The target is a phosphoribosyltransferase from Rhodobacterales.

Target sequence: MDNTDTRFADRVDAGQQLAARLADMNLDRPIIFALPRGGVPVAAEIAERLKAPLDLILVRKIGAPNNPELALGAIAEGGDQEVIINEDVWMMTRTEPVYFNEAKAAQEEELVRRQERYLGDRARLDPKDRTVVVVDDGVATGATMKAALTALNKRGARRVIVALPVGPEDTLHGLSDMADDIVCLRRMVQFHGVGEFYRDFHQLSDDETVALLNRQDASS

Starting minibinder sequence: HSSSSGLSEERSREILEEGERVLARMKGKDPLLIRVEMAKVAQLSQNPKVKERLFVELEEFLASQ

Co-folded model of the target and the binder:
């Protein structure tokens, strides 16, 4: 019994385990908000277990020059989109404001395209005065999660819960000021990326994402 | 589980050590690339003192090249 492979089989497995943990909290009429794409299959399992409605919270990272994986900031959907700035990244990379504005504009256009692709005419769920559960497949730096939490708090959520299969302790601590609860199955000291905790961490397609959303709508 | 103070110090030390490994690996490379890699390391921490230390190490390293 010295097999130490504790990885989740896939996002469905992680979502089922997370759903069991959330079910024990007896949440009052929660709304499940997924960060696409990776958060959607996790959130779908939670929504099904809790018999709760599912929606997306659309967020885009604004990437550093020559490295789109490094976030200068993030924006979340909305009429007056929330912009989160990672000041340390700006200072260390010496990013020019002109670059940032152009990159932000490009991500704003991508947000609109994703709204159409995933959501179309779908009626959106209102977080005002509700318990909301914000879900992703894990967290590394927290940039996109912070943007999502800021947007949901600004939109009047009564109680904000972060639900994650895995993330580094430092990042989770940094989120604690923005959420009422953080539920994380695996809080890690040694952390090199979300994918190392999954046996199957394939990149989700847009079609898979839409199919999961449509399945949840039909079951409501 | 060890005290939360001990875990935080261990995490901070790990991140600072990763910064040292990045600088050693990136010696002689394009300064912009070095800045990007160190910013990635800084993003692993929510501790302002760790971020500041990485920034100082980065600037000293670049000045020495």
């Amino acid at each position: 019994m010295d097999n130490t492979d504790t990885r989740f089989a896939d996002r469905v497995d992680a979502g089922q385990q997370l759903a069991a943990r959330l079910a024990d909290m007896n949440l009052d009429r929660p709304i499940i908000f997924a960060l696409p794409r990776g958060g959607v299959p996790v959130a779908a399992e939670i929504a099904e277990r809790l018999k709760a409605p599912l929606d997306l919270i659309l967020v885009r990272k604004i990437g550093a020059p020559n490295n789109p994986e490094l976030a200068l900031g993030a924006i979340a959907e909305g009429g007056d989109q929330e912009v989160i700035i990672n000041e340390d990244v700006w200072m260390m990379t010496r990013t020019e404001p002109v670059y940032f504005n152009e990159a932000k504009a490009a991500q704003e256009e991508e947000l609109v395209r994703r709204q159409e692709r995933y959501l179309g005419d779908r009626a959106r769920l209102d977080p005002k005065d509700r318990t909301v559960v914000v879900v992703d497949d894990g967290v590394a730096t927290g940039a996109t999660m912070k943007a999502a939490l800021t947007a949901l708090n600004k939109r009047g959520a009564r109680r904000v819960i972060v639900a994650l299969p895995v993330g580094p302790e430092d990042t989770l601590h940094g989120l604690s000021d923005m959420a009422d609860d953080i539920v994380c199955l695996r809080r890690m000291v040694q952390f090199h990326g979300v994918g190392e905790f999954y046996r199957d961490f394939h990149q989700l397609s847009d079609d898979e994402t839409v199919a999961l959303l449509n399945r949840q709508d039909a079951s409501s | 589980h060890s005290s939360s103070s001990g875990l935080s110090e261990e995490r901070s030390r790990e991140i600072l050590e990763e910064g040292e490994r990045v600088l050693a690996r990136m010696k002689g490379k394009d300064p912009l690339l070095i800045r990007v890699e160190m910013a990635k390391v800084a993003q692993l921490s929510q501790n302002p003192k760790v971020k500041e230390r990485l920034f100082v190490e980065l600037e000293e390293f670049l000045a020495s090249q």

All structures and outcomes here are computed predictions rather than measurements, and real binding may differ.

## Trial 1: R35E

R35E, in the binder's second helix, decreases predicted affinity. The arginine hydrogen-bonds to the backbone of target M92 and lies against M92, T93 and R94. Glutamate might seem a better neighbour for the positive R94, yet the variant cannot be docked reliably. Arginine's reach and hydrogen bond probably outweigh the repulsion. The starting design remains the incumbent.

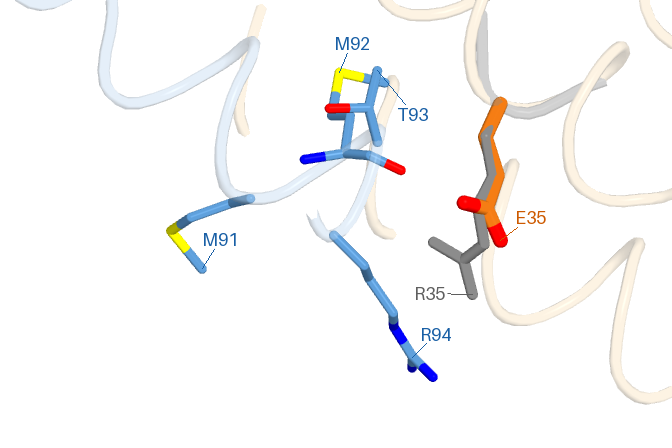
R35E is overlaid on the earlier pose, with the old side chain gray, the new one orange and target M91, M92, T93 and R94 blue. Throughout, dashed lines are the polar contacts of just the one model drawn; the discussion ignores those that don't recur across predictions.

## Trial 2: E14F/R35D/Q46E/N47S

Predicted affinity decreases with E14F/R35D/Q46E/N47S, and no clear binding mode emerges. Besides removing R35, the set replaces the binder's loop residue Q46, which hydrogen-bonds to target T141 and K146, with an acid near target D170. Either change could hurt, whereas binder E14 and N47 have little contact to lose. The set is dropped.

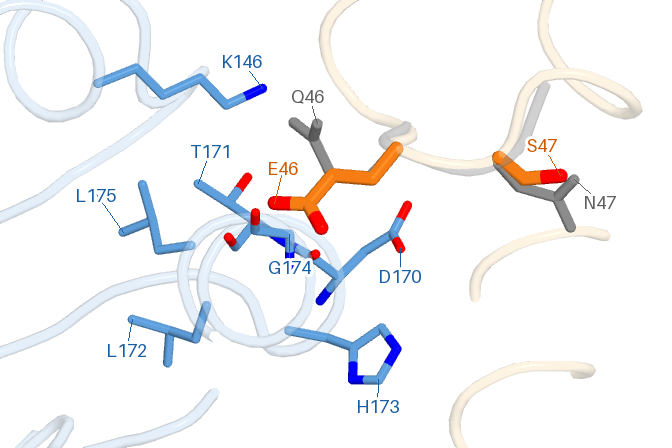
Q46E and N47S are overlaid on the earlier pose near target K146, D170 and T171.

## Trial 3: K40R

K40R, in helix 2, increases predicted affinity and gives a new incumbent. The lysine rests on target L70, while the arginine only grazes N67 and L70. Elsewhere, binder L33 gains contact with target N66, but binder A39 leaves target L70 and binder Q46 loses its bond to target K146. These mixed changes do not readily explain the gain.

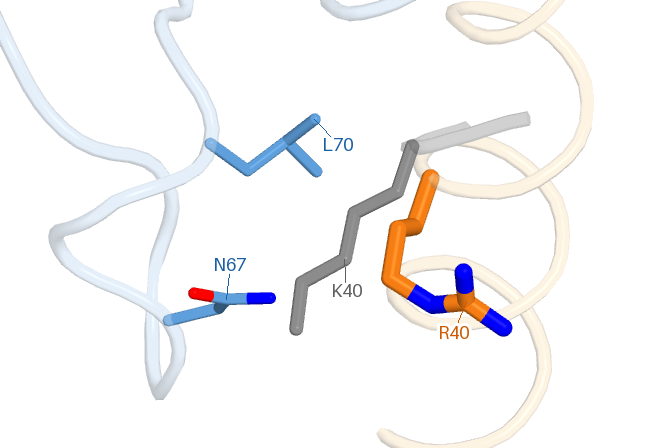
K40R is shown beside target N67 and L70.

## Trial 4: V36A

With V36A, predicted affinity decreases, so valine stays. This helix 2 residue sits against target N67, and the alanine variant has no dependable placement. The shorter side chain may be unable to reach that target loop.

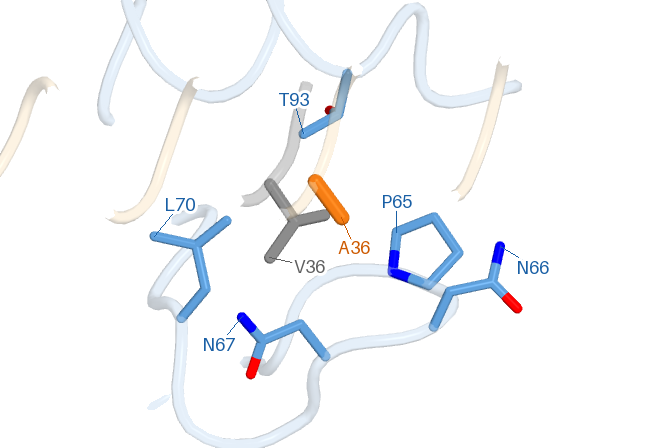
V36A is shown with target N66, N67 and L70.

## Trial 5: R35N

R35N causes a large decrease in predicted affinity and is discarded. The binder's position becomes uncertain. Asparagine can donate hydrogen bonds, but is probably too short both to reach the target's M92 backbone and to lie along T93 and R94.

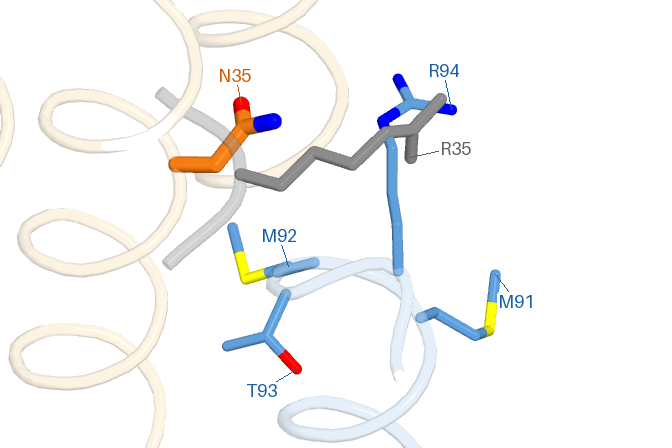
R35N is shown beside target M92, T93 and R94.

## Trial 6: R35E

R35E, now on the incumbent carrying K40R, decreases predicted affinity sharply and again leaves the docking unresolved. Glutamate cannot donate arginine's hydrogen bond to target M92, and any attraction to R94 apparently fails to compensate.

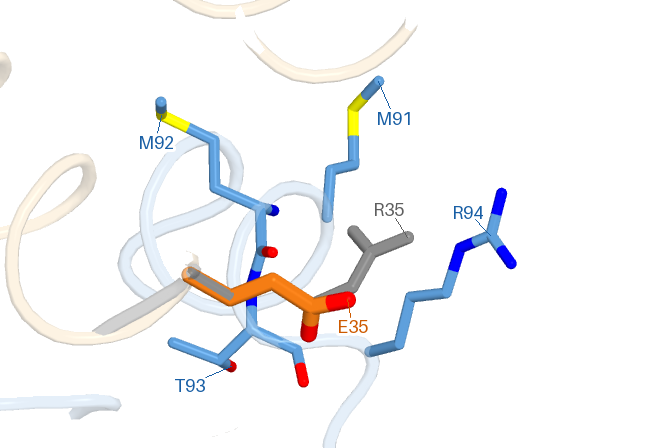
R35E is overlaid on the earlier pose by target M92, T93 and R94.

## Trial 7: R35H/A39M/Q43N

Predicted affinity decreases with R35H/A39M/Q43N, and the incumbent stands. All three sites face the target from helix 2: beyond R35, binder A39 touches target V89 and M92, and binder Q43 hydrogen-bonds to target D88. Losing R35 may suffice to explain the result, but without a trustworthy complex or separate variants the effects cannot be untangled.

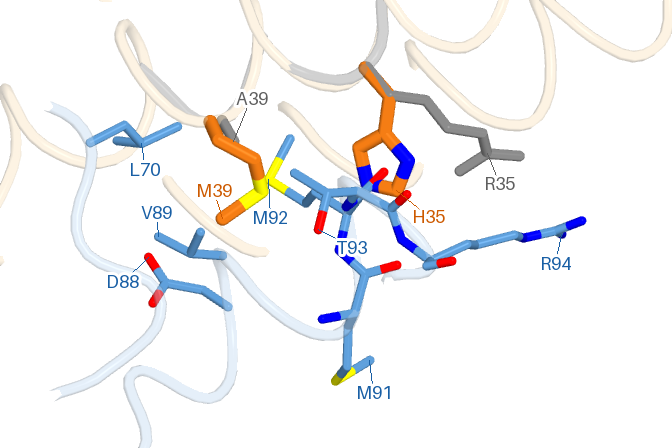
R35H and A39M are overlaid on the earlier pose near target V89, M92 and R94.

## Trial 8: L7Q/A42L/Q46G

L7Q/A42L/Q46G increases predicted affinity and is carried forward. In helix 1, Q7 meets target V189, where leucine had no lasting contact. In helix 2, L42 keeps alanine's contact with target M92 and extends to D88. Glycine in the binder's loop gives up most of Q46's packing on target D170 and T171, while binder Q43 loses its bond to target D88 and gains contact with T141. Fuller packing around M92 is a plausible benefit, though no mutation is tested alone.

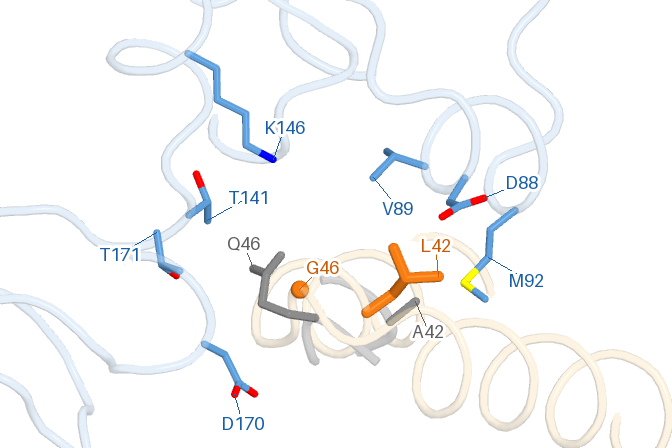
A42L and Q46G are shown with target D88, M92, D170 and T171.

## Trial 9: R11W

R11W, in helix 1, brings a large increase in predicted affinity and joins the incumbent. The arginine forms a salt bridge with target D170, and both touches V189 and hydrogen-bonds to its backbone. Tryptophan instead spreads across target V189, Q190, F191 and H192. Covering this loop with a broad aromatic ring appears to be worth more than the salt bridge, which must compete with water.

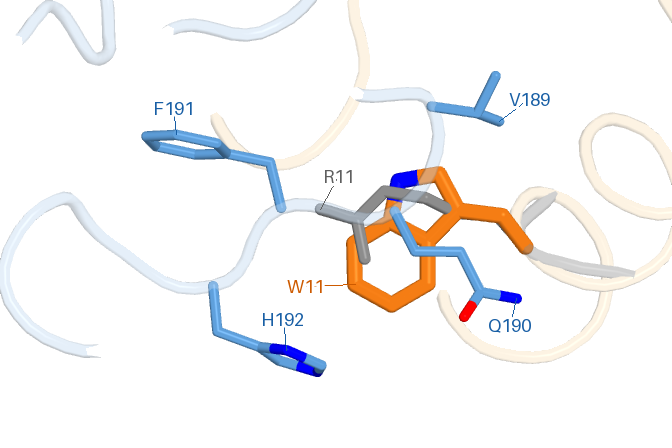
R11W is shown against target V189, Q190, F191 and H192, with the old binder overlaid on the new pose.

## Trial 10: S8K/R40N/Q43V/R53Q

Predicted affinity increases with S8K/R40N/Q43V/R53Q, and all four mutations are kept. In helix 1, serine only brushes target V189, whereas K8 lies against it and forms a salt bridge with target E169. Binder N40 exchanges a faint contact with target L70 for a hydrogen bond to N67. Binder V43 preserves the packing on target L70 and T141, and position 53 stays out of contact. The new polar interactions are likely contributors, but neither is isolated.

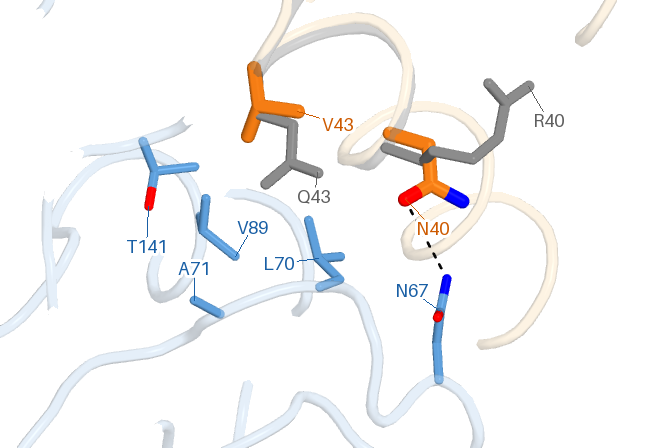
Q43V and R40N are shown with target N67, L70 and T141.

## Trial 11: D30P

D30P, in the loop before helix 2, greatly decreases predicted affinity and is rejected. Neither residue holds a contact with the target, yet the binder shifts. Its K8 leaves target V189, and its W11 loses contact with target Q190 and a hydrogen bond to the V189 backbone. Proline restricts backbone geometry and may thereby alter how the helices are presented.

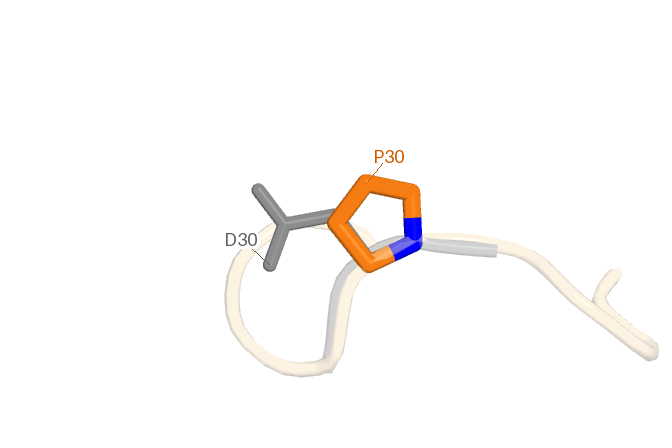
D30P is shown with the old binder overlaid on the new pose and no target residue close enough to draw.

## Trial 12: E10V/S12A/D30P

A large decrease in predicted affinity follows E10V/S12A/D30P, with no convincing docking. None of these binder residues steadily touches the target in the incumbent. Since D30P is damaging alone, the result says little about the two helix 1 mutations.

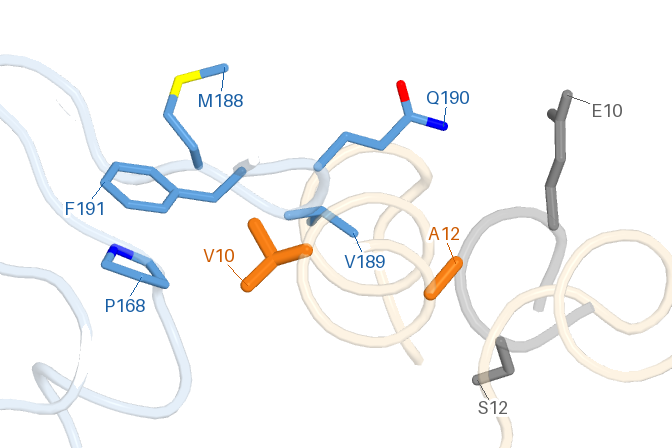
E10V and S12A are overlaid on the earlier pose near target V189, Q190 and F191.

## Trial 13: R35I

R35I decreases predicted affinity steeply, leaving the complex poorly defined. Isoleucine offers hydrophobic bulk but no side-chain donor for the backbone of target M92. Together with the asparagine and glutamate results, this suggests that the site needs both length and hydrogen bonding.

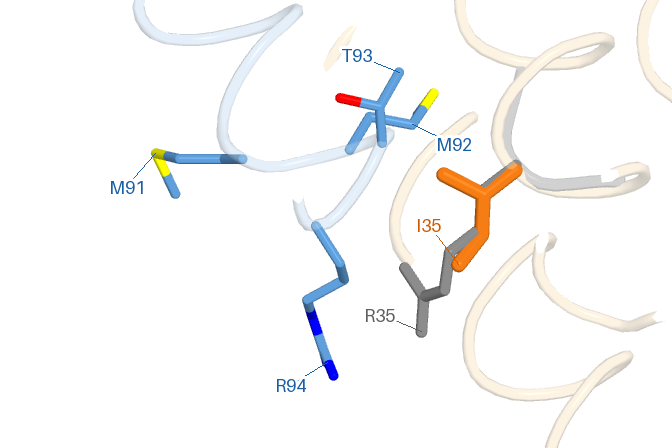
R35I is overlaid on the earlier pose beside target M92, T93 and R94.

## Trial 14: V56K

V56K, in helix 3, leaves predicted affinity about the same and is not adopted. Neither side chain engages the target. Binder Q7 and L42 pick up contacts with target V189 and V89, respectively, to no evident benefit.

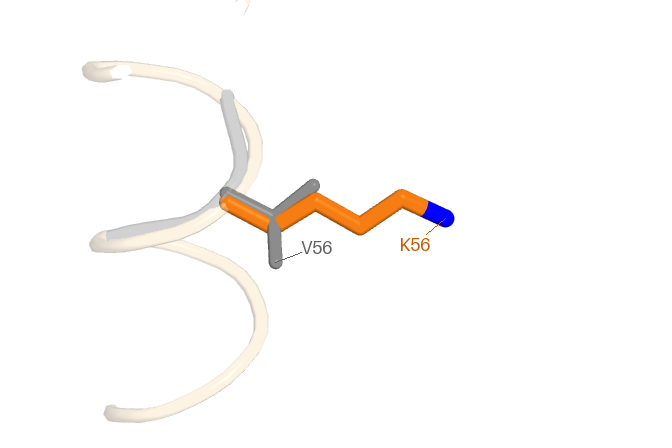
V56K is shown with no target residue near enough to draw.

## Trial 15: S64A

Predicted affinity is essentially unchanged by S64A, so the incumbent keeps serine. This position near the end of helix 3 has no stable target contact with either residue, which fits the neutral result.

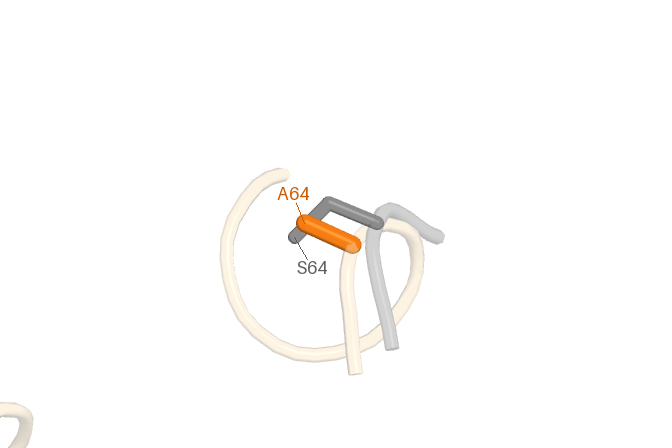
S64A is shown with no target residue in range.

## Trial 16: L32R/N40L/L42Y

L32R/N40L/L42Y, all in helix 2, produces a large decrease in predicted affinity and no reliable complex. Binder L32 only skims target T93, but N40L removes the amide that bonds to target N67, and tyrosine at 42 may crowd target D88 and M92. The cause remains open, and the set is discarded.

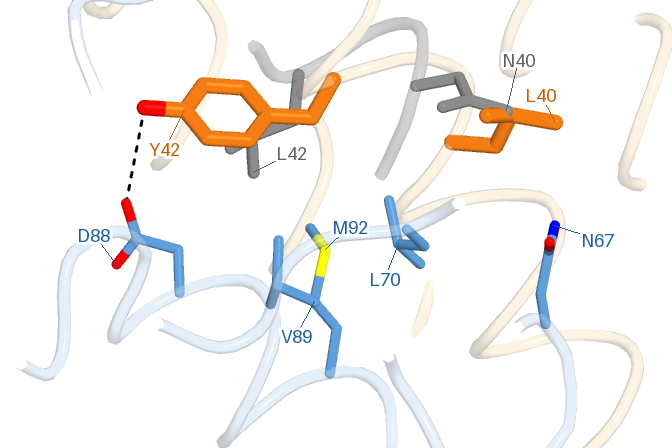
L42Y and N40L are shown with target N67, D88 and M92.

## Trial 17: Q7R/R35K/N40Q/F55R

With Q7R/R35K/N40Q/F55R, predicted affinity decreases greatly and the placement becomes uncertain. Binder Q7 is peripheral, but R35 and N40 supply hydrogen bonds that even similar residues may not reproduce. F55R also puts a charge where a helix 3 ring covers target D88, M91 and M92. Several losses may combine, so lysine at 35 cannot be judged separately.

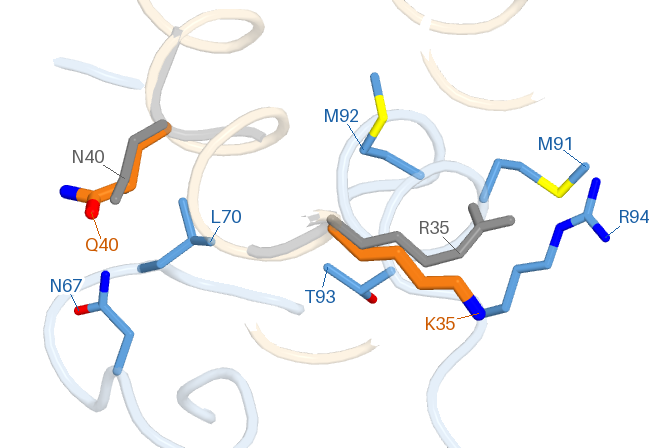
R35K and N40Q are shown with target N67, M92 and R94.

## Trial 18: Q7L/W11R/L42A/V43Q

Q7L/W11R/L42A/V43Q restores four starting residues and sharply decreases predicted affinity. The variant finds no settled binding mode. It lacks the tryptophan that covers target V189 through H192 and the leucine against target D88 and M92. Trial 9 suggests that losing W11 matters, though the other reversions may contribute.

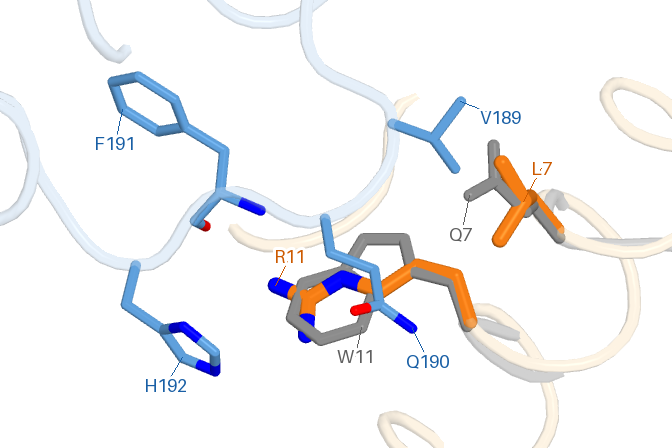
W11R and Q7L are overlaid on the earlier pose by target V189, Q190, F191 and H192.

## What the predictions favor

The best design is the incumbent from trial 10, which carries L7Q/S8K/R11W/K40N/A42L/Q43V/Q46G/R53Q. Its interface is confidently modelled, and its predicted affinity is far higher than that of the start.

Final sequence: HSSSSGQKEEWSREILEEGERVLARMKGKDPLLIRVEMANVLVLSGNPKVKEQLFVELEEFLASQ

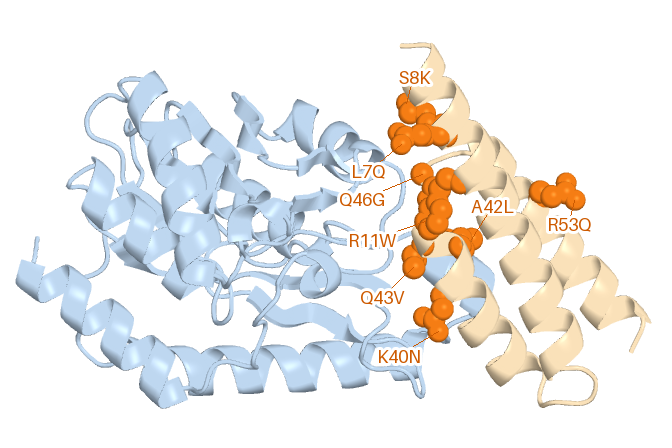
The final complex shows the target in pale blue, the binder in pale orange and side chains that differ from the start as orange spheres.

The predictions favor a binder that surrounds target M92 with nonpolar side chains, here A39, L42, F55 and L58, while arginine at 35 hydrogen-bonds to the M92 backbone. Salt bridges from binder K51 to target D88 and from binder E59 to target R94 border this patch.

On the target loop from V189 to H192, they favor tryptophan at binder position 11, the clearest single gain. Supporting contacts, introduced only in combinations, come from lysine at 8 against target E169, asparagine at 40 against target N67, and valine at 43 against target L70 and T141. Valine at 36, also against target N67, is preferred to alanine.

The predictions disfavor proline at binder position 30, although it makes no steady target contact, and shorter or acidic replacements for R35, however tempting the nearby positive charge of target R94 may look.